# Mutating a minibinder against a Geomonas PEP-CTERM protein

The target is a PEP-CTERM protein sorting domain-containing protein from Geomonas: MRAIWAGILTATLMLGATGIAGATVYTSTTDLDRILFGTGKISWQQEMPGDFTMPYDTVNSAKLTIYSNFVNGGNDYVQVESNFVGTLKNDTGWVWFWNPMESTKFDVASSITAPWGQGHPLDISLFYDERGCLDFLYLDKSVFCLNYNNQAAPVPEPGTMLLLGLGLAGIAIYGKRRRNEA

The starting binder has 72 residues: DPPSFFFLYFLRASKKYKKLYPKEVEKKSPFETMLDVFAWAMSIFAKLMEKYRREGLSEFTLKDMMDFLDSQ

Backbone model:
């Protein structure tokens, strides 16, 4: 009987003490659906997970993929937060009305720095330069993928609970001794 | 992935062109009609770009483009 209860209690404590936060993959998509021409800047935000915050959480990887068409000349610069991360990939299509959507992938992990508030969005800007007579680009969507370790809220250590319990017991014992002196 | 937005634009333009000018479509080969639709659709697209350029704008939505085509 005692050995069975001890085994149950031990397994319960082991399970309760192993609050392991696993890696989480989060994806957000921002539809843009814009025809851009001339010289300008367009800005948008990618949703971030509501439970992500730094320095408590860690970024394992962060990728931004921008889907576009008719990009030419390498003059369309992407900025994530304060960092220029590169340019949109030039269009590889050979039939302009039957041109597949191009994707440009960026590593944006370096743009996500501490401190990072819970749910704070990722700010993206595109600086475009399409000055030719019929020069334009189509900006379809932007897909953000974050792989992060979410740190569980601190759980009081078993020792903390023990010290609290010993403190309360000490107060009770001390109070009993004072009552008996009378 | 979705097809190129110009593909969708030209499909819509082709349907509208054939409704507006059925006699021109009957007079010409399918290839000649395709070139006419292309020229017509591109002229409408260029008109929209110029309209926005005169307003000092450098962007419009896909919806704006489709609505403008529909209004022509």
């Amino acid at each position: 009987m005692r050995a069975i209860w001890a085994g149950i209690l031990t397994a319960t404590l082991m399970l309760g003490a192993t609050g392991i936060a696993g890696a989480t993959v989060y994806t957000s998509t921002t539809d843009l659906d814009r025809i851009l021409f001339g010289t300008g800047k367009i800005s948008w935000q990618q949703e971030m997970p509501g439970d992500f915050t730094m320095p408590y959480d860690t970024v394992n990887s962060a990728k931004l993929t921008i889907y576009s068409n008719f990009v030419n000349g390498g003059n369309d610069y992407v900025q994530v937060e304060s960092n220029f991360v590169g340019t949109l990939k030039n269009d590889t299509g050979w039939v302009w009305f039957w041109n597949p959507m191009e994707s440009t992938k960026f590593d944006v992990a370096s743009s996500i720095t501490a401190p990072w508030g819970q749910g704070h969005p990722l700010d993206i800007s595109l600086f475009y330069d399409e000055r030719g007579c019929l020069d334009f680009l189509y900006l379809d969507k932007s897909v953000f993928c974050l792989n992060y370790n979410n740190q569980a809220a601190p759980v009081p250590e078993p020792g903390t609970m023990l010290l609290l319990g010993l403190g309360l017991a000490g107060i009770a014992i001390y109070g009993k001794r004072r009552r008996n002196e009378a | 992935d979705p097809p190129s937005f110009f593909f969708l634009y030209f499909l819509r333009a082709s349907k509208k062109y054939k409704k507006l000018y059925p006699k021109e479509v009957e007079k010409k080969s399918p290839f000649e009609t395709m070139l006419d639709v292309f020229a017509w659709a591109m002229s409408i697209f260029a008109k929209l770009m110029e309209k926005y350029r005169r307003e000092g704008l450098s962007e419009f939505t896909l919806k704006d483009m489709m609505d403008f085509l529909d209004s022509q």

The site is largely hydrophobic. A target strand presents I35 and F37, with charged D33 and R34 just before them. Around it lie the target's Y128 and Y138 on strands, F70, L134 and F136 in loops, and W96 and F97 on a short helix.

The binder meets this surface with helix 1 (F5, F6, F10), helix 3 (F38, M42, F45, M49, Y52, R53) and a loop whose S58 and F60 form backbone hydrogen bonds with the target strand.

All structures and binding changes here come from prediction, not from experiment. Each candidate mutates the template, the best binder so far, which is initially the starting sequence.

## K18L and L69F

Together, K18L and L69F leave the ranking about where it was. The positions lie in helices 1 and 4, and neither keeps contact with the target before or after mutation.

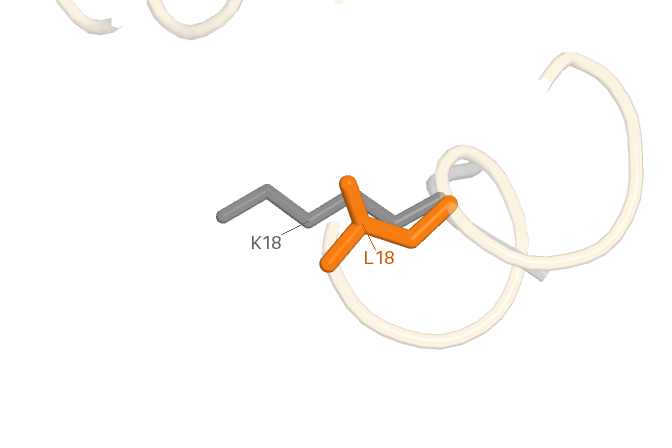
K18L, with no target residue near enough to draw; close-ups show the old side chain in gray, the new in orange and target residues in blue. In every panel, a dashed line is a polar contact in that particular model; some don't hold up in repeat predictions, and the text doesn't count them.

## S58L and F60T

The candidate with S58L and F60T ranks far lower. In the template's loop, S58 hydrogen-bonds to target Y128, while F60 lies against target I35 and F37. The mutant cannot be placed reliably, so losing the hydroxyl, the ring or both could be responsible.

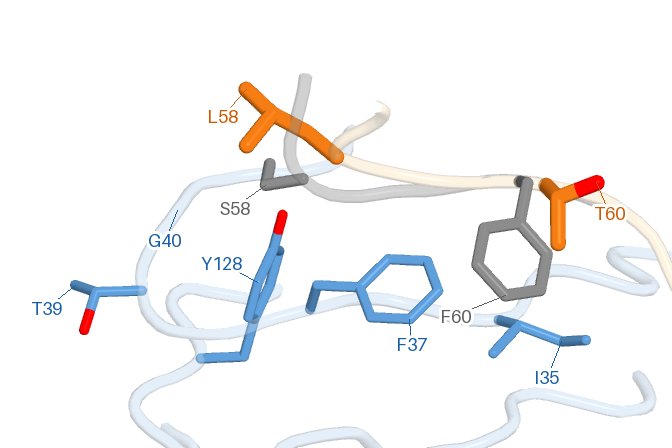
S58L and F60T beside target I35, F37 and Y128.

## D1N and L57F

Combining D1N with L57F makes little difference. Binder residue 1 loses a faint contact with target M101, and loop residue 57 only grazes target F37 as either side chain. Binder F38 gains contact with target F97, without evident benefit.

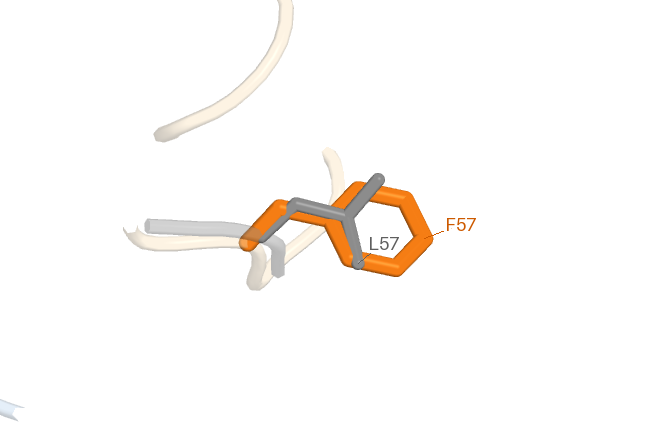
L57F, with no target residue close enough to show.

## L57V and F60N

Pairing L57V with F60N is expected to hurt badly. L57 hardly reaches target F37, whereas F60 covers both target I35 and F37. The new pose is uncertain, but a polar amide on that greasy patch seems the likelier cause.

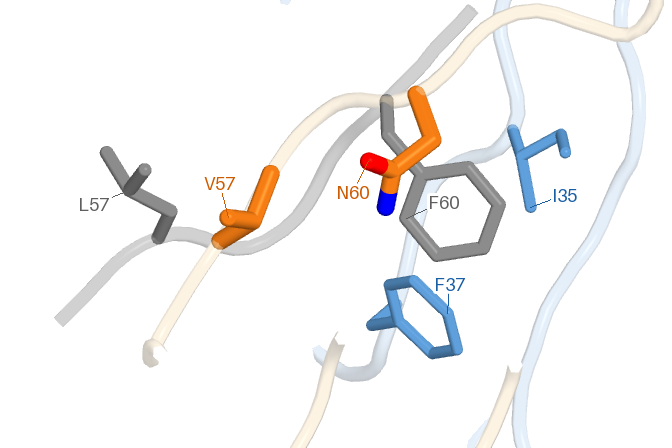
L57V and F60N with target I35 and F37.

## F45Y

F45Y ranks lower than the template. From helix 3, F45 rests against target I35 and F136. Tyrosine adds only a hydroxyl, which may be costly to bury among nonpolar groups, though there is no dependable pose to confirm this.

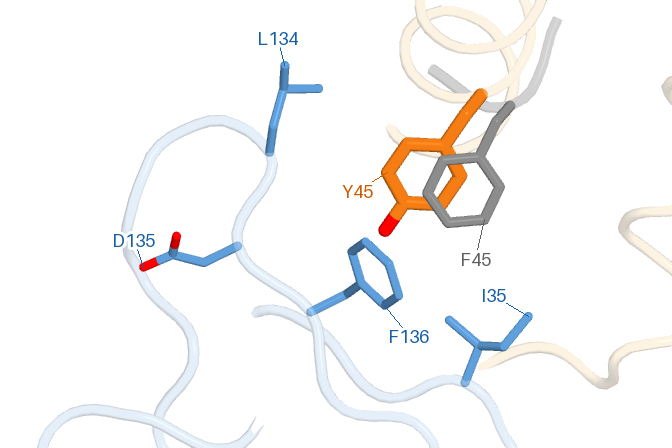
F45Y near target I35, L134 and F136.

## S58I and F60V

With S58I and F60V, the binder ranks far lower, and its placement is unclear. Isoleucine lacks serine's hydroxyl for target Y128, and valine offers target I35 and F37 less surface than a ring. Both are hydrophobic, so greasiness alone apparently does not satisfy this loop.

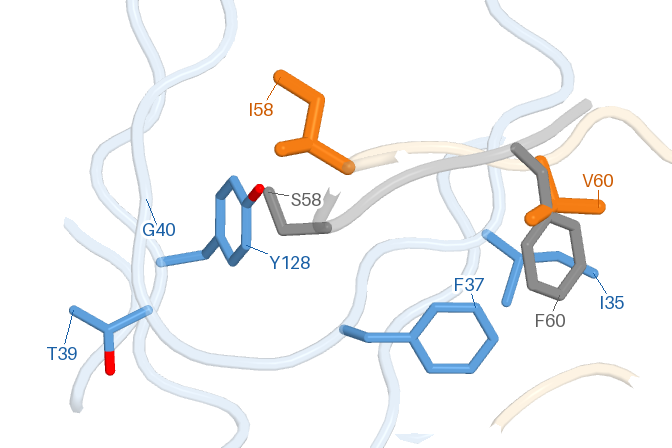
S58I and F60V alongside target I35, F37 and Y128.

## S4F

S4F ranks about level with the template. Just before helix 1, the serine touches target N99. Phenylalanine finds no lasting partner, suggesting that the original contact matters little.

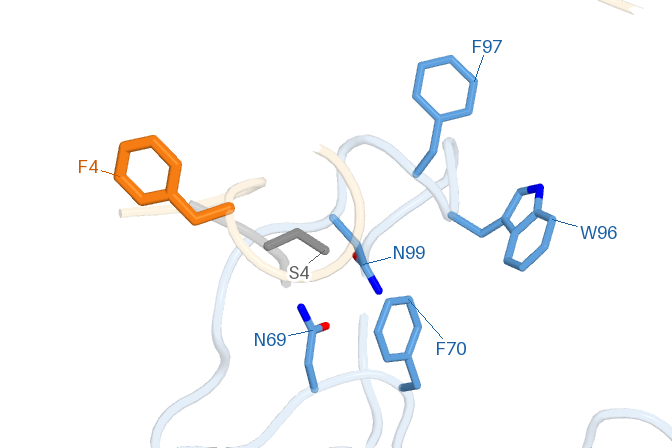
S4F with target F70, W96, F97 and N99.

## P2Y

P2Y is expected neither to help nor to hurt. Near the binder's N terminus, proline brushes target M101 and D140, and the larger tyrosine brushes only the methionine.

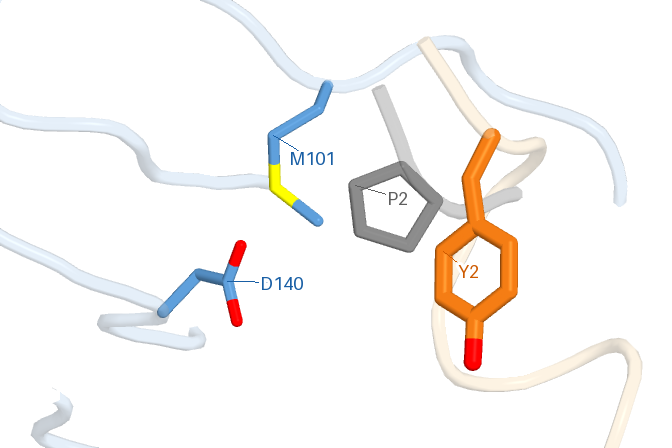
P2Y beside target M101 and D140.

## S58V

On its own, S58V is expected to hurt. Valine's side chain cannot hydrogen-bond to target Y128, and branching so near the backbone may disturb the loop's pairing with target F37. This remains an inference, since the mutant's pose is unresolved.

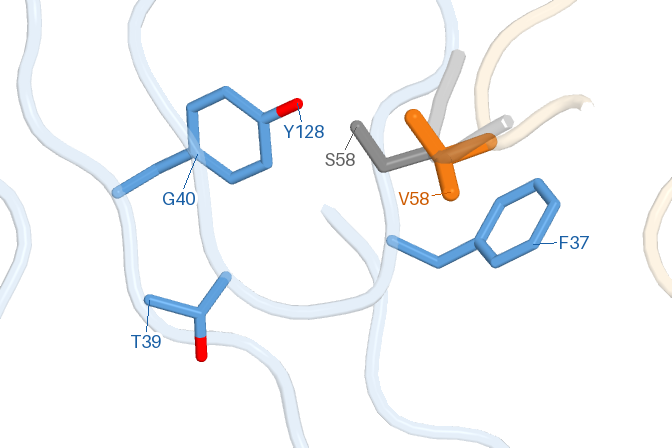
S58V among target F37, T39, G40 and Y128.

## F6L and S58F

F6L plus S58F ranks much like the template. In helix 1, L6 keeps target F70 and F136 but loses target W96. F58 retains the backbone bond to target F37, leans on that residue and has a backbone-mediated hydrogen bond with target Y128.

Binder E59 trades contact with target L36 for a salt bridge to target R34, and binder L62 gains a backbone hydrogen bond to target D33. Position 58 can apparently accommodate bulk, although the two mutations may offset each other.

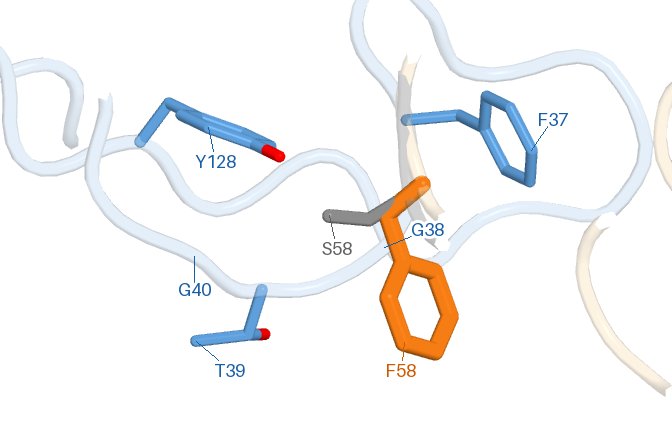
S58F next to target F37, T39 and Y128.

## D1R

D1R has no appreciable effect on rank. The faint contact with target M101 disappears, while binder S4 gains a hydrogen bond to target N69. The terminus is probably too loosely engaged for its charge to matter.

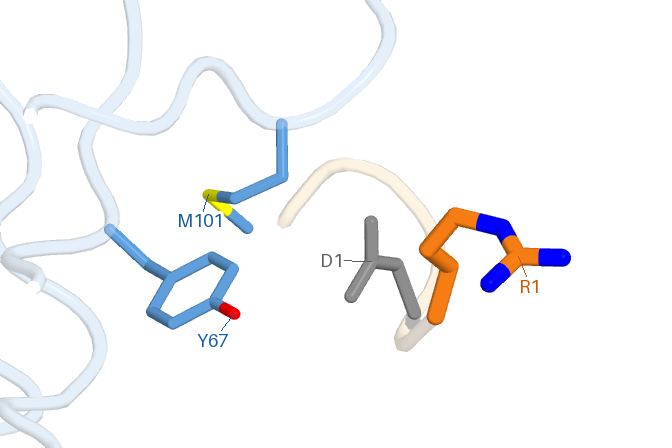
D1R with target Y67 and M101.

## P3K

The ranking holds steady with P3K. Proline has no stable target partner in this terminal loop, and lysine only skims target M101. The salt bridge from binder E59 to target R34 appears again, seemingly insufficient by itself.

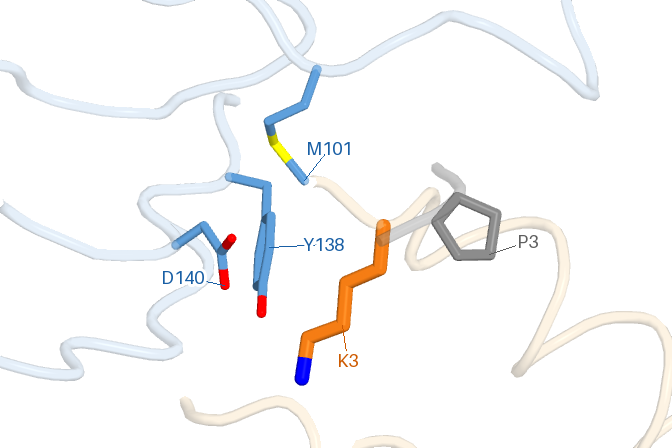
P3K near target M101, Y138 and D140.

## R53N

R53N comes out roughly even. In helix 3, arginine lies against target F37, which the shorter asparagine scarcely reaches. That packing looks dispensable here, perhaps because binder M49, Y52 and F60 also cover the ring.

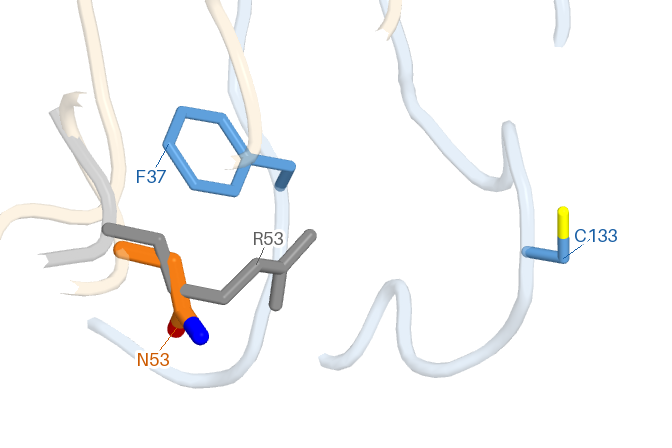
R53N beside target F37 and C133.

## S4I and T61I

S4I with T61I leaves the rank essentially unchanged, so the starting binder is still the template. I4 loses target N99, and I61 touches target R34 as threonine does. Binder F5 and E59 let go of target F70 and L36, respectively, at no evident cost.

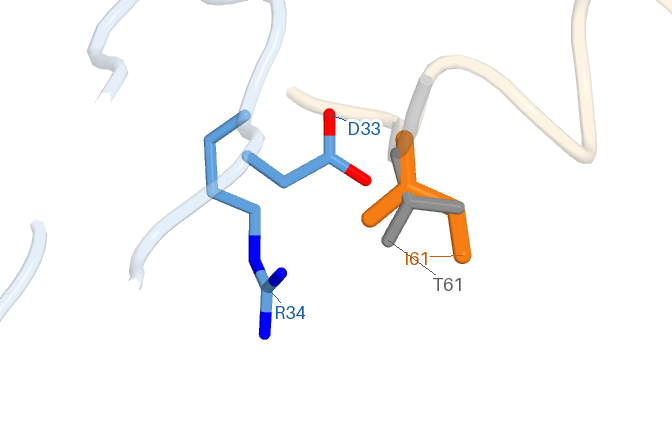
T61I with target D33 and R34.

## S58N

S58N ranks higher and becomes the template. Asparagine preserves the backbone pairing with target F37 and the hydrogen bond to target Y128. It adds packing against target F37 and hydrogen bonds to the backbone of target F37 and T39. Its amide, able to donate and accept, plausibly fastens the loop more fully than serine's shorter side chain.

Binder E59 and L62 also bond to target R34 and D33, respectively, but they do so with F6L and S58F too, without a net gain.

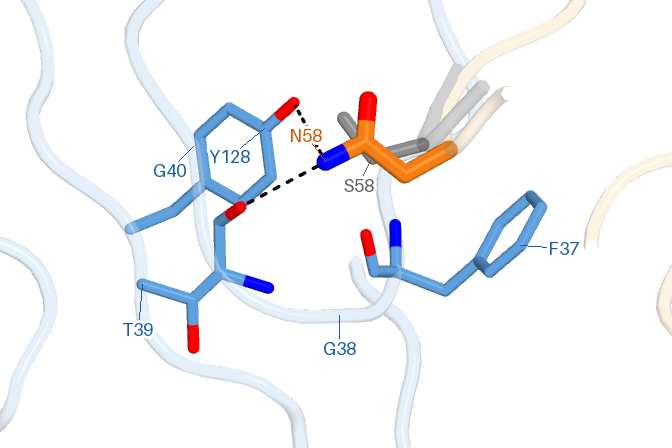
S58N among target F37, G38, T39, G40 and Y128.

## R53V

Added to the S58N template, R53V ranks lower and is dropped. Arginine now only grazes target F37, while valine sits firmly against it, so the contacts do not explain the loss. Given the earlier tolerance of asparagine, this helical position may prefer a polar residue or dislike β-branching.

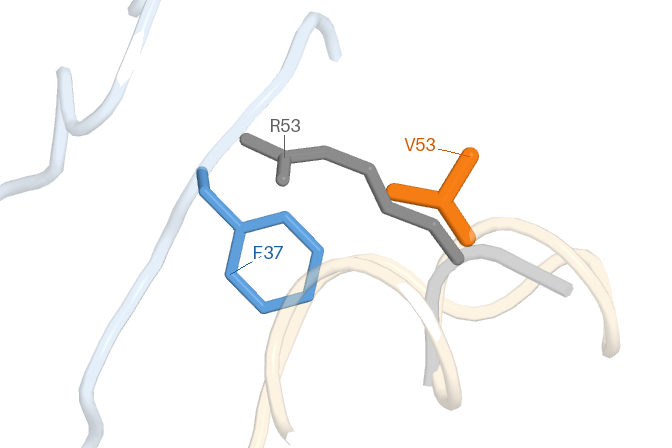
R53V beside target F37.

## F5P

F5P is expected to help, and it joins S58N in the template. F5 contacts target I35, F70, F136 and Y138, whereas proline touches target M101 and Y138. Neighbouring binder F6 picks up target I35 and Y138, and binder E59 loses target L36. Proline often suits the first turn of a helix, and here it may also leave room for F6 to settle into the hydrophobic patch.

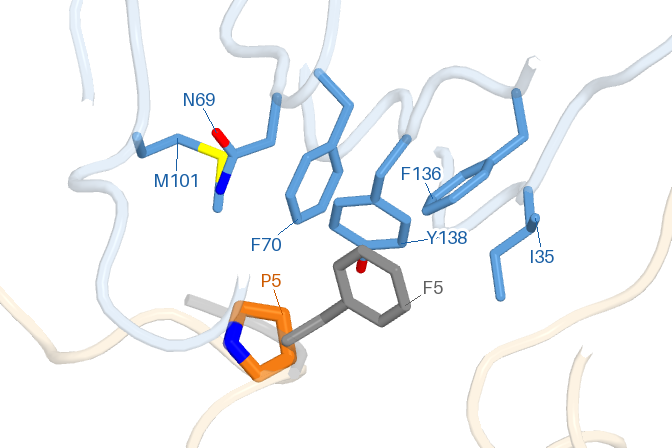
F5P with target I35, F70, M101, F136 and Y138.

## F38E and L62S

The candidate carrying F38E and L62S ranks higher, and both mutations are kept. In helix 3, residue 38 switches from target W96 to target F97, while binder Y9 takes up contact with the tryptophan.

In helix 4, S62 gives up leucine's packing against target D33 and Y138, but keeps the backbone hydrogen bond to that aspartate and adds another, as suits a hydroxyl beside a carboxylate. Binder E59 regains target L36, and binder M65 loses target I35. Neither mutation is tested alone, so the credit cannot be assigned.

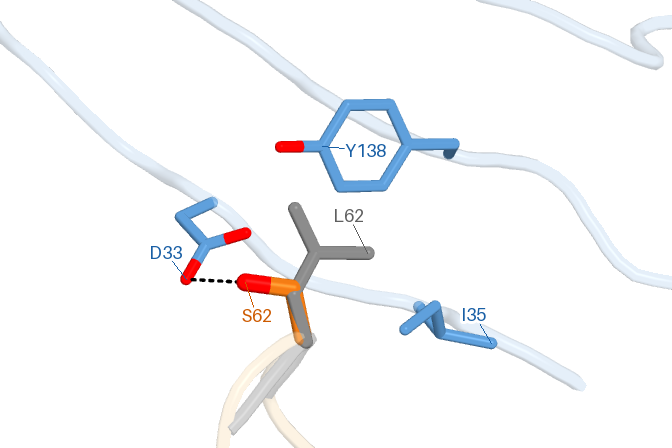
L62S near target D33, I35 and Y138.

## What this target wants from a binder

The best design carries F5P, F38E, S58N and L62S. It ranks far higher than the start, and its interface is predicted with confidence.

Its sequence is: DPPSPFFLYFLRASKKYKKLYPKEVEKKSPFETMLDVEAWAMSIFAKLMEKYRREGLNEFTSKDMMDFLDSQ

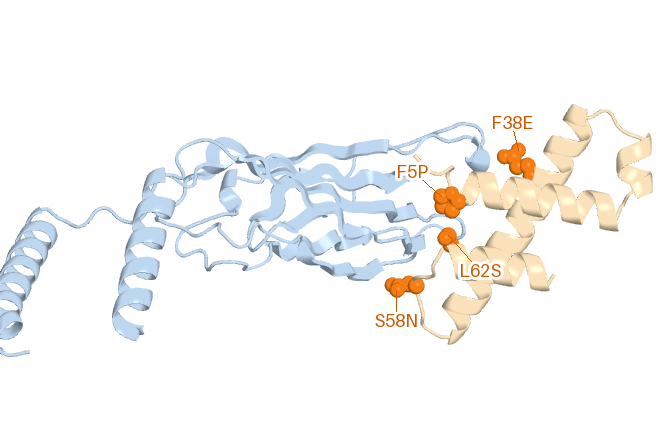
The whole final complex, with the target in pale blue, the binder in pale orange and side chains that differ from the start as orange spheres.

The predictions favor a binder loop paired with the target strand, with asparagine at 58 bonding to target T39 and Y128, and phenylalanine at 60 covering target I35 and F37. Beside it they favor a nonpolar core: binder F6 and F45 against target I35 and F136, M49 and Y52 against target F37, and Y9 and M42 against target W96.

Around that core, they prefer proline at binder position 5 and, as a pair, glutamate at 38 and serine at 62. The changes tried at positions 1 to 4 offer no predicted gain. The ones to avoid are tyrosine at 45, valine at 53 or 58, and probably smaller replacements for F60, although those are tested only alongside other mutations.